# Mutating a nanobody against a phasin domain

The target is a phasin domain-containing protein from Alphaproteobacteria, possibly just one domain of it. The binding site is helical and rich in arginine, whose side chain ends in a positive charge.

Target sequence: MIDDIENMPNGDVAVQRNLRRSFSGLRDILTRLPEDRMMEAELVAEQSKAFLETASQSRVNQTMIRSASAGLRQAAERLDDVAPRVLELCRQITDQVE

Starting nanobody: QVQLVESGGGLVQAGGSLRLSCAASGRDFRDFDMGWFRQAQGKEREFVATIEAFDGGTYYTNSVKGRFTISRDDATNTVYLQMNSLKPEDTAIYYCAAIDILDIPDVEDPDSYQYWGQGTQVTVSS

Computed backbone of the complex, before any changes:
């Protein structure tokens, strides 16, 4: 997942570094959530992967990016009660690409 | 709030080594990237090194690459700066700094960093 950042259409080194930093933080928070929230955590991880795969496509358009962003943010909102930093990181991630 | 306290500074001869420590308290250390800056007399505060939370990405100013090593110990909430092959131009007050992972940094810009220590003096004699 994180290695795919180098394949994104935007080759700016600063953007790639910041995305890698944001995804690393997201992974750490998700792996430390209570066991009874792991289904929601897995959904965020799946949507993060889908977002990054979409953003890495050579023929991506803005509609595709916005759809993937919405999916990721919606998944993150399900965890807002126990881990509000998840949604904040997902917003940080999607804002860097949109 | 986060409190940062540096230690390990002192007087050392050129070619020598020092290890600086910075103890953090107040919040979970894993919430932060940690950095070292330095300020020589009459000069602006300048970037030395940064270490990211998670996966430990590190960045150094060119003049210290190969001589200085930043590291972190999340179990003790401490960041370190190992300084080898010290030169008189390394003489400065060294500051520990932190930035929340929720903020997008310019890692070399001191204005990106939210929390600062009081500094520790490093003096390298000829």
């Amino acid at each position: 997942m994180i290695d795919d950042i180098e394949n994104m259409p935007n080759g700016d080194v600063a953007v790639q570094r910041n995305l890698r930093r944001s995804f690393s933080g997201l992974r750490d928070i998700l792996t430390r959530l209570p066991e009874d929230r792991m289904m929601e955590a897995e959904l965020v991880a799946e949507q993060s992967k889908a977002f990054l795969e979409t953003a890495s496509q050579s023929r991506v358009n803005q509609t595709m990016i916005r759809s993937a962003s919405a999916g990721l943010r919606q998944a993150a909102e399900r965890l807002d009660d126990v881990a509000p930093r998840v949604l904040e990181l997902c917003r940080q991630i999607t804002d860097q690409v949109e | 709030q986060v409190q940062l306290v540096e230690s390990g500074g002192g007087l050392v001869q050129a070619g020598g080594s020092l290890r600086l420590s910075c103890a953090a308290s107040g919040r979970d250390f894993r919430d932060f990237d940690m950095g070292w800056f330095r300020q020589a007399q009459g000069k602006e505060r300048e970037f030395v090194a940064t270490i990211e939370a998670f996966d430990g990405g590190t960045y150094y100013t060119n003049s210290v690459k190969g001589r200085f090593t930043i590291s972190r110990d999340d179990a003790t909430n401490t960041v370190y700066l190992q300084m080898n092959s010290l030169k008189p131009e390394d003489t400065a007050i060294y500051y520990c700094a932190a930035i929340d992972i929720l903020d997008i940094p310019d890692v070399e810009d001191p204005d990106s960093y939210q929390y600062w220590g009081q500094g520790t003096q490093v003096t390298v004699s000829s």

All structures and binding effects here come from computer prediction, not laboratory measurement. Residues are numbered sequentially along each chain, without an antibody numbering scheme. Every mutation is in the nanobody, whose binding loops are CDR1, CDR2 and CDR3. Each round is compared with the parent sequence, the best design so far.

## Round 1

Q: Consider Asp31Phe/Asp106Glu. Asp31 in CDR1 forms a salt bridge with target Arg85, while Asp106 in CDR3 has no stable contact. Does the pair raise, lower or preserve binding?

A: Raises it, by prediction, and this becomes the parent sequence. Phe31 lies against target Gly25, Ile29 and Arg85, and Glu106 stays unengaged. Burying a ring here may be worth more than the salt bridge, though neither mutation is tested alone.

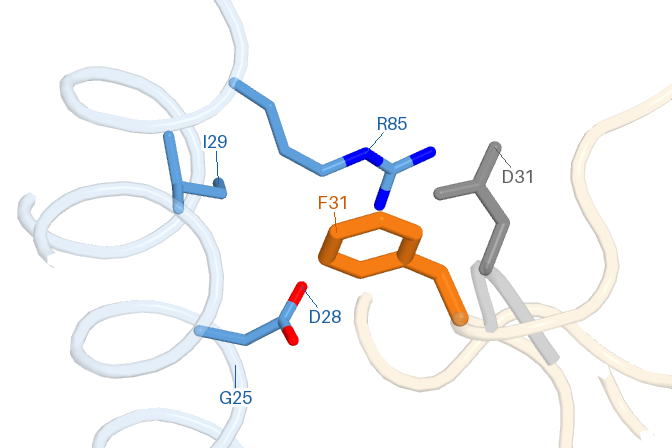
Asp31Phe near target Gly25, Asp28, Ile29 and Arg85, with the old side chain gray, the new one orange and target residues blue. Dashes in these pictures mark polar contacts in a single prediction; some don't hold up in repeat predictions, and the text doesn't count them.

## Round 2

Q: Tell me whether Asp28Glu/Ile104Pro affects binding. Asp28 in CDR1 currently has no lasting contact, and Ile104 in CDR3 rests on target Asn18.

A: It doesn't appear to in the model, so the parent sequence stays. Glu28 grazes target Arg85 and Pro104 loses touch with the target. A small gain and a small loss may cancel.

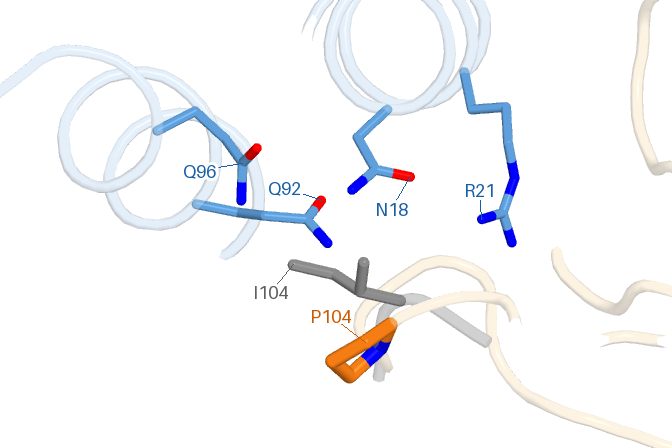
Ile104Pro near target Asn18, Arg21, Gln92 and Gln96.

## Round 3

Q: Phe31 covers target Gly25, Ile29 and Arg85, and Phe54 in CDR2 covers target Ser24, Gly25 and Asp28. Would Phe31Tyr/Phe54Tyr hurt how the nanobody sticks?

A: Yes, it's predicted to hurt badly, and the pair is dropped. No reliable bound arrangement emerges. An added hydroxyl may be hard to accommodate, but which ring matters is unclear.

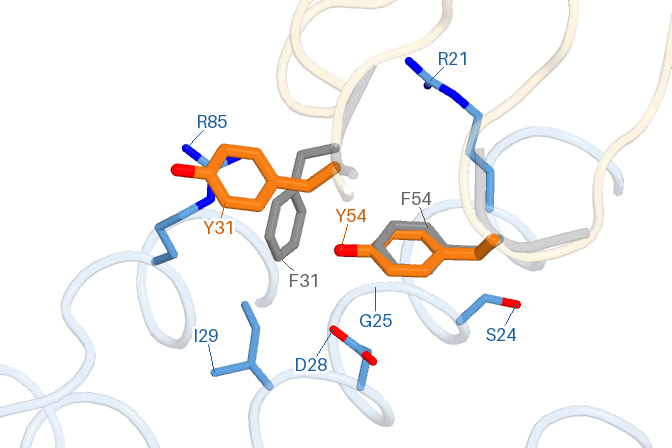
Phe31Tyr and Phe54Tyr near target Ser24, Gly25, Asp28, Ile29 and Arg85.

## Round 4

Q: Leu102 in CDR3 nestles against target Glu88, Leu89 and Gln92, and its backbone hydrogen-bonds to that glutamine. Would the Leu102Tyr variant bind weaker than the parent sequence, or stronger?

A: Much weaker, the prediction says, so leucine stays. The model cannot place this variant with confidence. The spot probably suits leucine's compact, nonpolar shape better than a long ring with a polar tip.

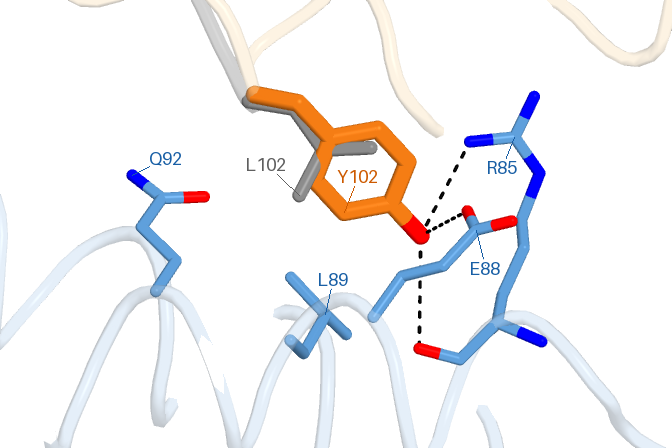
Leu102Tyr near target Arg85, Glu88, Leu89 and Gln92.

## Round 5

Q: Asp55 in CDR2 has no steady partner at this stage, and Val107 in CDR3 just brushes target Arg17. Is Asp55Glu/Val107Pro harmful or helpful?

A: Very harmful, as modelled, and it is discarded. No dependable complex appears, which such sparse contacts don't explain. Proline might distort CDR3.

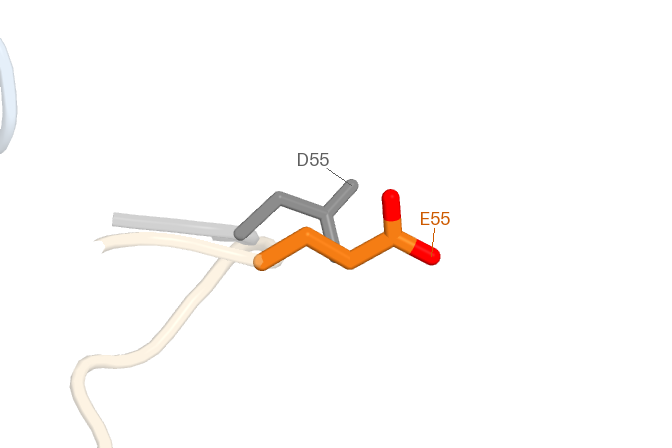
Asp55Glu laid onto the earlier design's pose, with no target residue close enough to draw.

## Round 6

Q: In CDR3, Asp103 holds no stable contact and Pro105 leans on target Arg21. Rank Asp103Tyr/Pro105Ser against the parent sequence: which binds more strongly?

A: The variant is predicted stronger and becomes the parent sequence. Tyr103 makes a backbone hydrogen bond with target Arg21. Ser105 makes backbone hydrogen bonds with target Arg17 and Asn18, plus another hydrogen bond to Arg17. Nanobody Asp28 also gains a salt bridge to target Arg85. Serine offers a backbone NH and a hydroxyl that proline lacks, which may help, but the mutations share the credit.

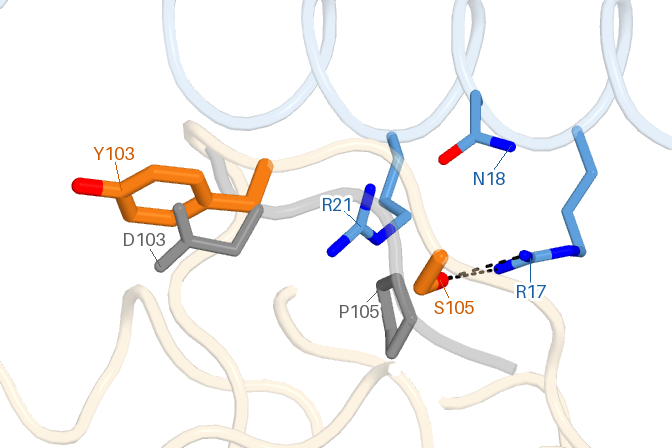
Asp103Tyr and Pro105Ser near target Arg17, Asn18 and Arg21.

## Round 7

Q: Consider Asp28Glu alone, now that nanobody Asp28 pairs with target Arg85. Does it raise, lower or preserve binding?

A: Predicted binding rises, and Glu28 joins the parent sequence. The salt bridge persists, and Tyr59 in CDR2 gains a hydrogen bond to target Arg20. The longer acid may reach its partner more comfortably. Round 2 showed no net gain, but it included Ile104Pro and had a different CDR3 background.

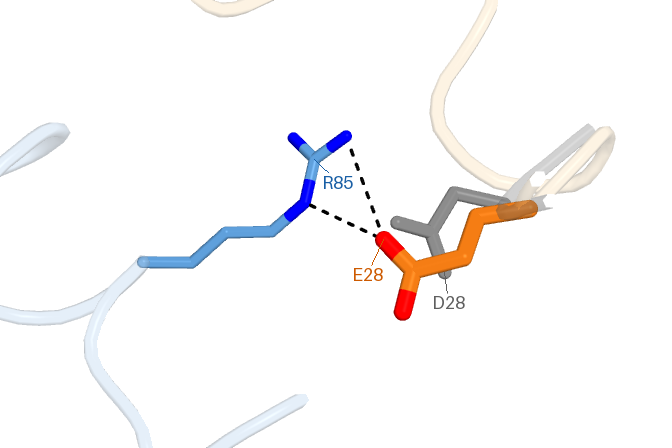
Asp28Glu beside target Arg85.

## Round 8

Q: Asp55 now hydrogen-bonds to target Ser24 and pairs with target Arg27. Ile101 in CDR3 presses on target Arg21 and Leu89, with a backbone hydrogen bond to target Gln92. Tell me whether Asp55Glu/Ile101Ala affects binding.

A: It seems to: modelled binding weakens sharply, and the parent sequence stands. Glu55 holds neither partner, and Ala101 only skims target Arg21. Alanine is probably too small to span the two target residues, and the longer acid may fit poorly.

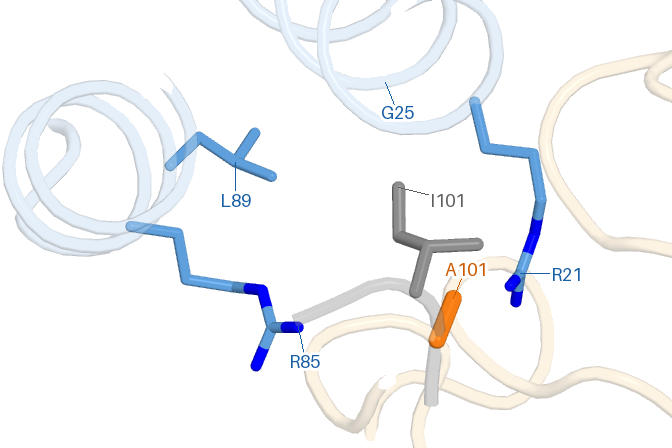
Ile101Ala near target Arg21, Gly25, Arg85 and Leu89.

## Round 9

Q: Glu28 pairs with target Arg85, and Ile104 sits against target Asn18 and Gln96. Would Glu28Asp/Ile104Glu hurt binding?

A: Yes, a large loss is predicted, so neither is kept. Asp28 loses the salt bridge. Glu104 hydrogen-bonds to target Gln96 but gives up the packing, and Leu102 loses its backbone bond to target Gln92. Undoing round 7 probably costs something, and a charge may substitute poorly for isoleucine.

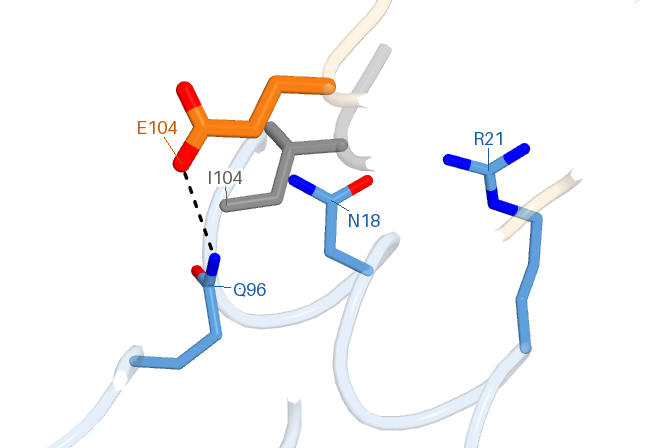
Ile104Glu near target Asn18, Arg21 and Gln96.

## Round 10

Q: Phe31 rests on target Ile29 and Arg85, while Glu52 in CDR2 forms salt bridges with target Arg17 and Arg20. Would the Phe31Leu/Glu52Asp variant bind weaker or stronger?

A: Far weaker, in all likelihood, according to the model, and it is set aside. Leu31 only grazes target Asp28 and Arg85, and Asp52 keeps just the Arg17 bridge. Both replacements seem to lack reach.

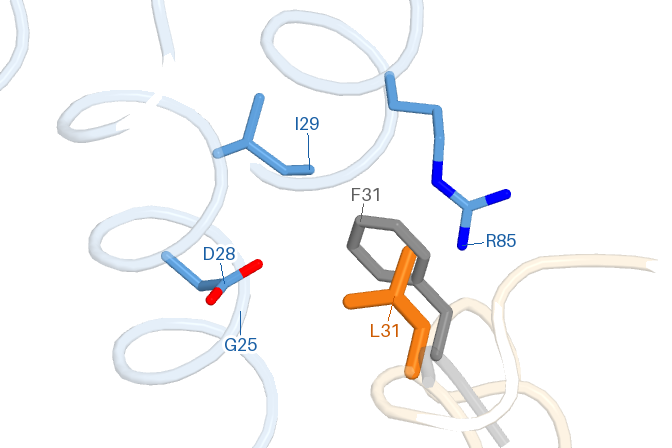
Phe31Leu near target Gly25, Asp28, Ile29 and Arg85.

## Round 11

Q: Leu102 lies against target Arg85, Glu88 and Leu89, and Ser105 hydrogen-bonds with target Arg17 and Asn18. Is Leu102Asp/Ser105Asp harmful or helpful?

A: Harmful, by prediction, so the parent sequence remains. Asp102 gains a salt bridge to target Arg85 but sits near the like-charged target Glu88. Asp105 pairs with target Arg17 and Arg21. The new bridges apparently cannot offset repulsion and lost nonpolar packing.

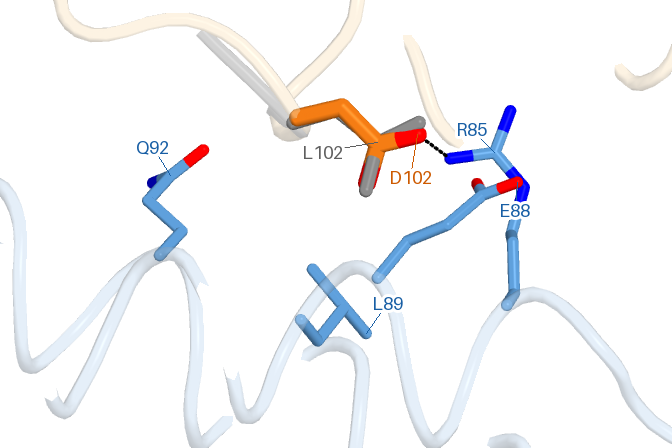
Leu102Asp near target Arg85, Glu88, Leu89 and Gln92.

## Round 12

Q: Phe31 contacts target Ile29 and Arg85, and Phe54 contacts target Ser24, Gly25 and Asp28. Rank Phe31Trp/Phe54Tyr against the parent sequence: which binds more strongly?

A: The parent sequence is predicted to, and it stays. Tyr54 keeps the same contacts, but Trp31 retains only target Arg85, and Glu28 loses its salt bridge. That suggests the bulkier ring at 31 fits less well, without clearing Tyr54.

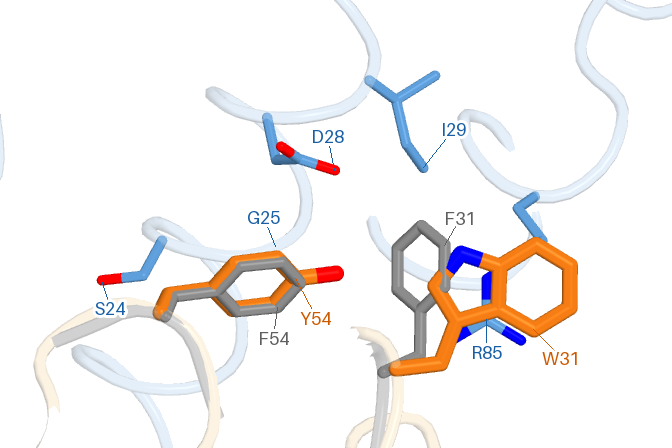
Phe31Trp and Phe54Tyr near target Ser24, Gly25, Asp28, Ile29 and Arg85.

## Round 13

Q: Consider Ile99Leu/Ile101Thr in CDR3. Ile99 brushes target Arg21, while Ile101 packs against target Arg21 and Leu89. Does the pair raise, lower or preserve binding?

A: Lowers it, in the model, and it is not kept. Leu99 touches as lightly as before. Thr101 adds hydrogen bonds with target Arg21 and Arg85 but loses target Leu89. As in round 8, that nonpolar contact may matter.

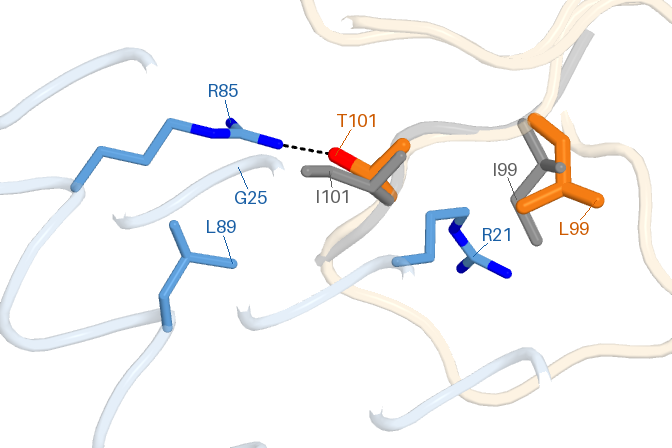
Ile99Leu and Ile101Thr near target Arg21, Gly25, Arg85 and Leu89.

## Round 14

Q: Tell me whether Phe31Ile/Ile104Leu affects binding. Phe31 meets target Ile29 and Arg85, and Ile104 meets target Asn18 and Gln96.

A: It seems to: computed binding drops steeply, and the pair is rejected. Leu104 keeps both contacts and adds target Gln92, whereas Ile31 scarcely reaches target Arg85. The missing ring is the likelier cause.

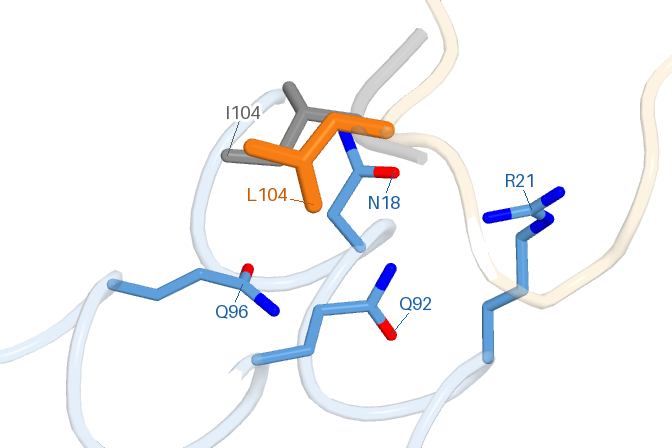
Ile104Leu near target Asn18, Arg21, Gln92 and Gln96.

## Round 15

Q: Ile104 packs against target Asn18 and Gln96, and Ser105 hydrogen-bonds with target Arg17 and Asn18. Would Ile104Thr/Ser105Gln hurt binding?

A: Yes, it's expected to hurt a great deal, so the parent sequence holds. Thr104 only skims target Asn18 and Arg21, and Gln105 has no steady contact. This stretch of CDR3 apparently loses both its packing and its hydrogen-bond anchor.

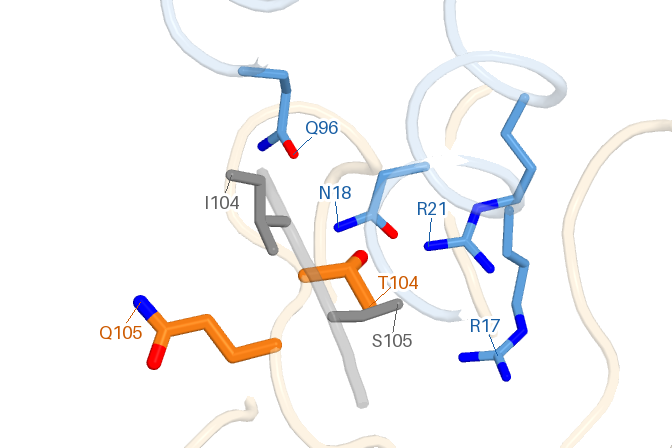
Ile104Thr and Ser105Gln near target Arg17, Asn18, Arg21 and Gln96.

## Round 16

Q: Arg30 in CDR1 pairs with target Asp28 and lies against target Arg32 despite their like charges. Leu102 touches target Arg85, Glu88, Leu89 and Gln92. Would the Arg30Leu/Leu102Thr variant bind weaker or stronger?

A: Much weaker, as predicted, and it is dropped. Leu30 disengages, and Thr102 keeps only target Glu88 and Leu89. Removing the repulsion seems not to repay the lost salt bridge and reduced packing.

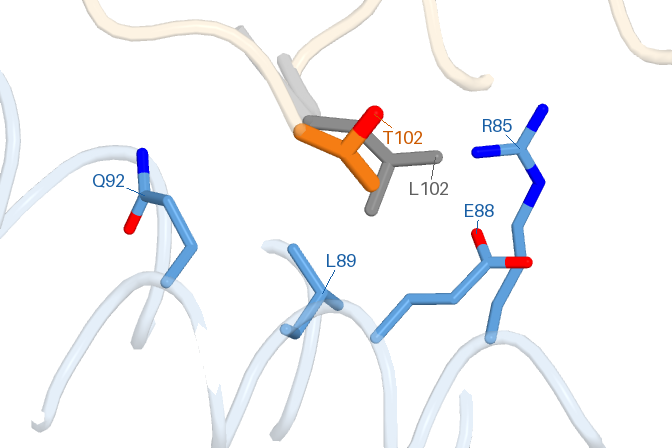
Leu102Thr near target Arg85, Glu88, Leu89 and Gln92.

## Round 17

Q: Phe31 and Leu102 both press on target Arg85, and on target Ile29 and Leu89 respectively. Is Phe31Gln/Leu102Gln harmful or helpful?

A: Very harmful, the model indicates, so neither is adopted. Gln31 hydrogen-bonds to target Arg85, while Gln102 only brushes leucine's former neighbours. Polar amides seem poor replacements for this nonpolar packing.

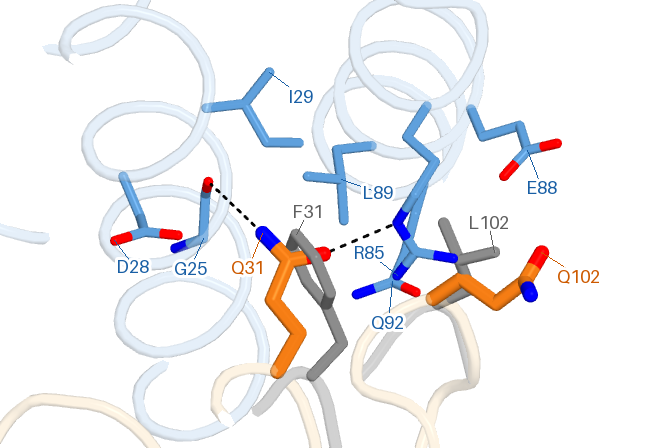
Phe31Gln and Leu102Gln near target Ile29, Arg85, Glu88, Leu89 and Gln92.

## What this target wants from a binder

The best design comes from round 7 and carries Asp28Glu/Asp31Phe/Asp103Tyr/Pro105Ser/Asp106Glu. It is predicted to bind far better than the start, with a confidently modelled interface.

Final nanobody: QVQLVESGGGLVQAGGSLRLSCAASGREFRFFDMGWFRQAQGKEREFVATIEAFDGGTYYTNSVKGRFTISRDDATNTVYLQMNSLKPEDTAIYYCAAIDILYISEVEDPDSYQYWGQGTQVTVSS

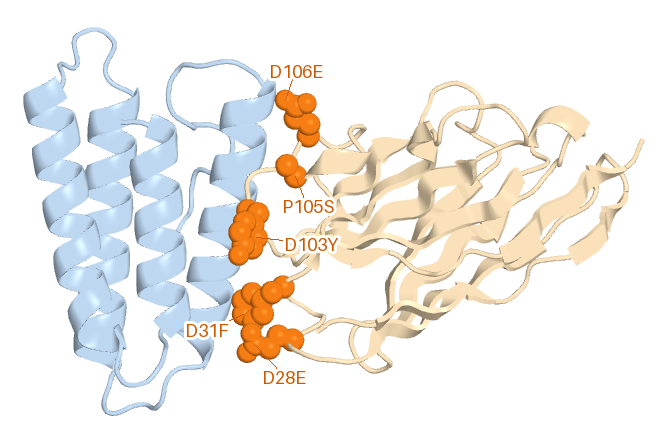
The final complex, with the target pale blue, the nanobody pale orange and side chains that differ from the start as orange spheres.

The predictions favor nonpolar packing, even on this charged surface. Phe31 covers target Ile29 and Arg85, Ile101 and Leu102 meet target Leu89, Phe54 lies over target Gly25, and Ile104 rests on target Asn18 and Gln96.

Around these, they favor acids of the appropriate length: Glu28 and Asp100 for target Arg85, Asp33 for target Arg17 and Arg21, Glu52 for target Arg17 and Arg20, and Asp55 for target Arg27. Arg30 complements target Asp28, while Tyr103 and a small, polar Ser105 anchor CDR3 through hydrogen bonds.

They disfavor replacing Phe31 or Leu102, shrinking Ile101, placing an acid beside target Glu88, and giving up these residues' packing for extra polar bonds. Only Asp28Glu and Leu102Tyr are tested alone, so the other preferences are inferred from paired mutations and modelled contacts.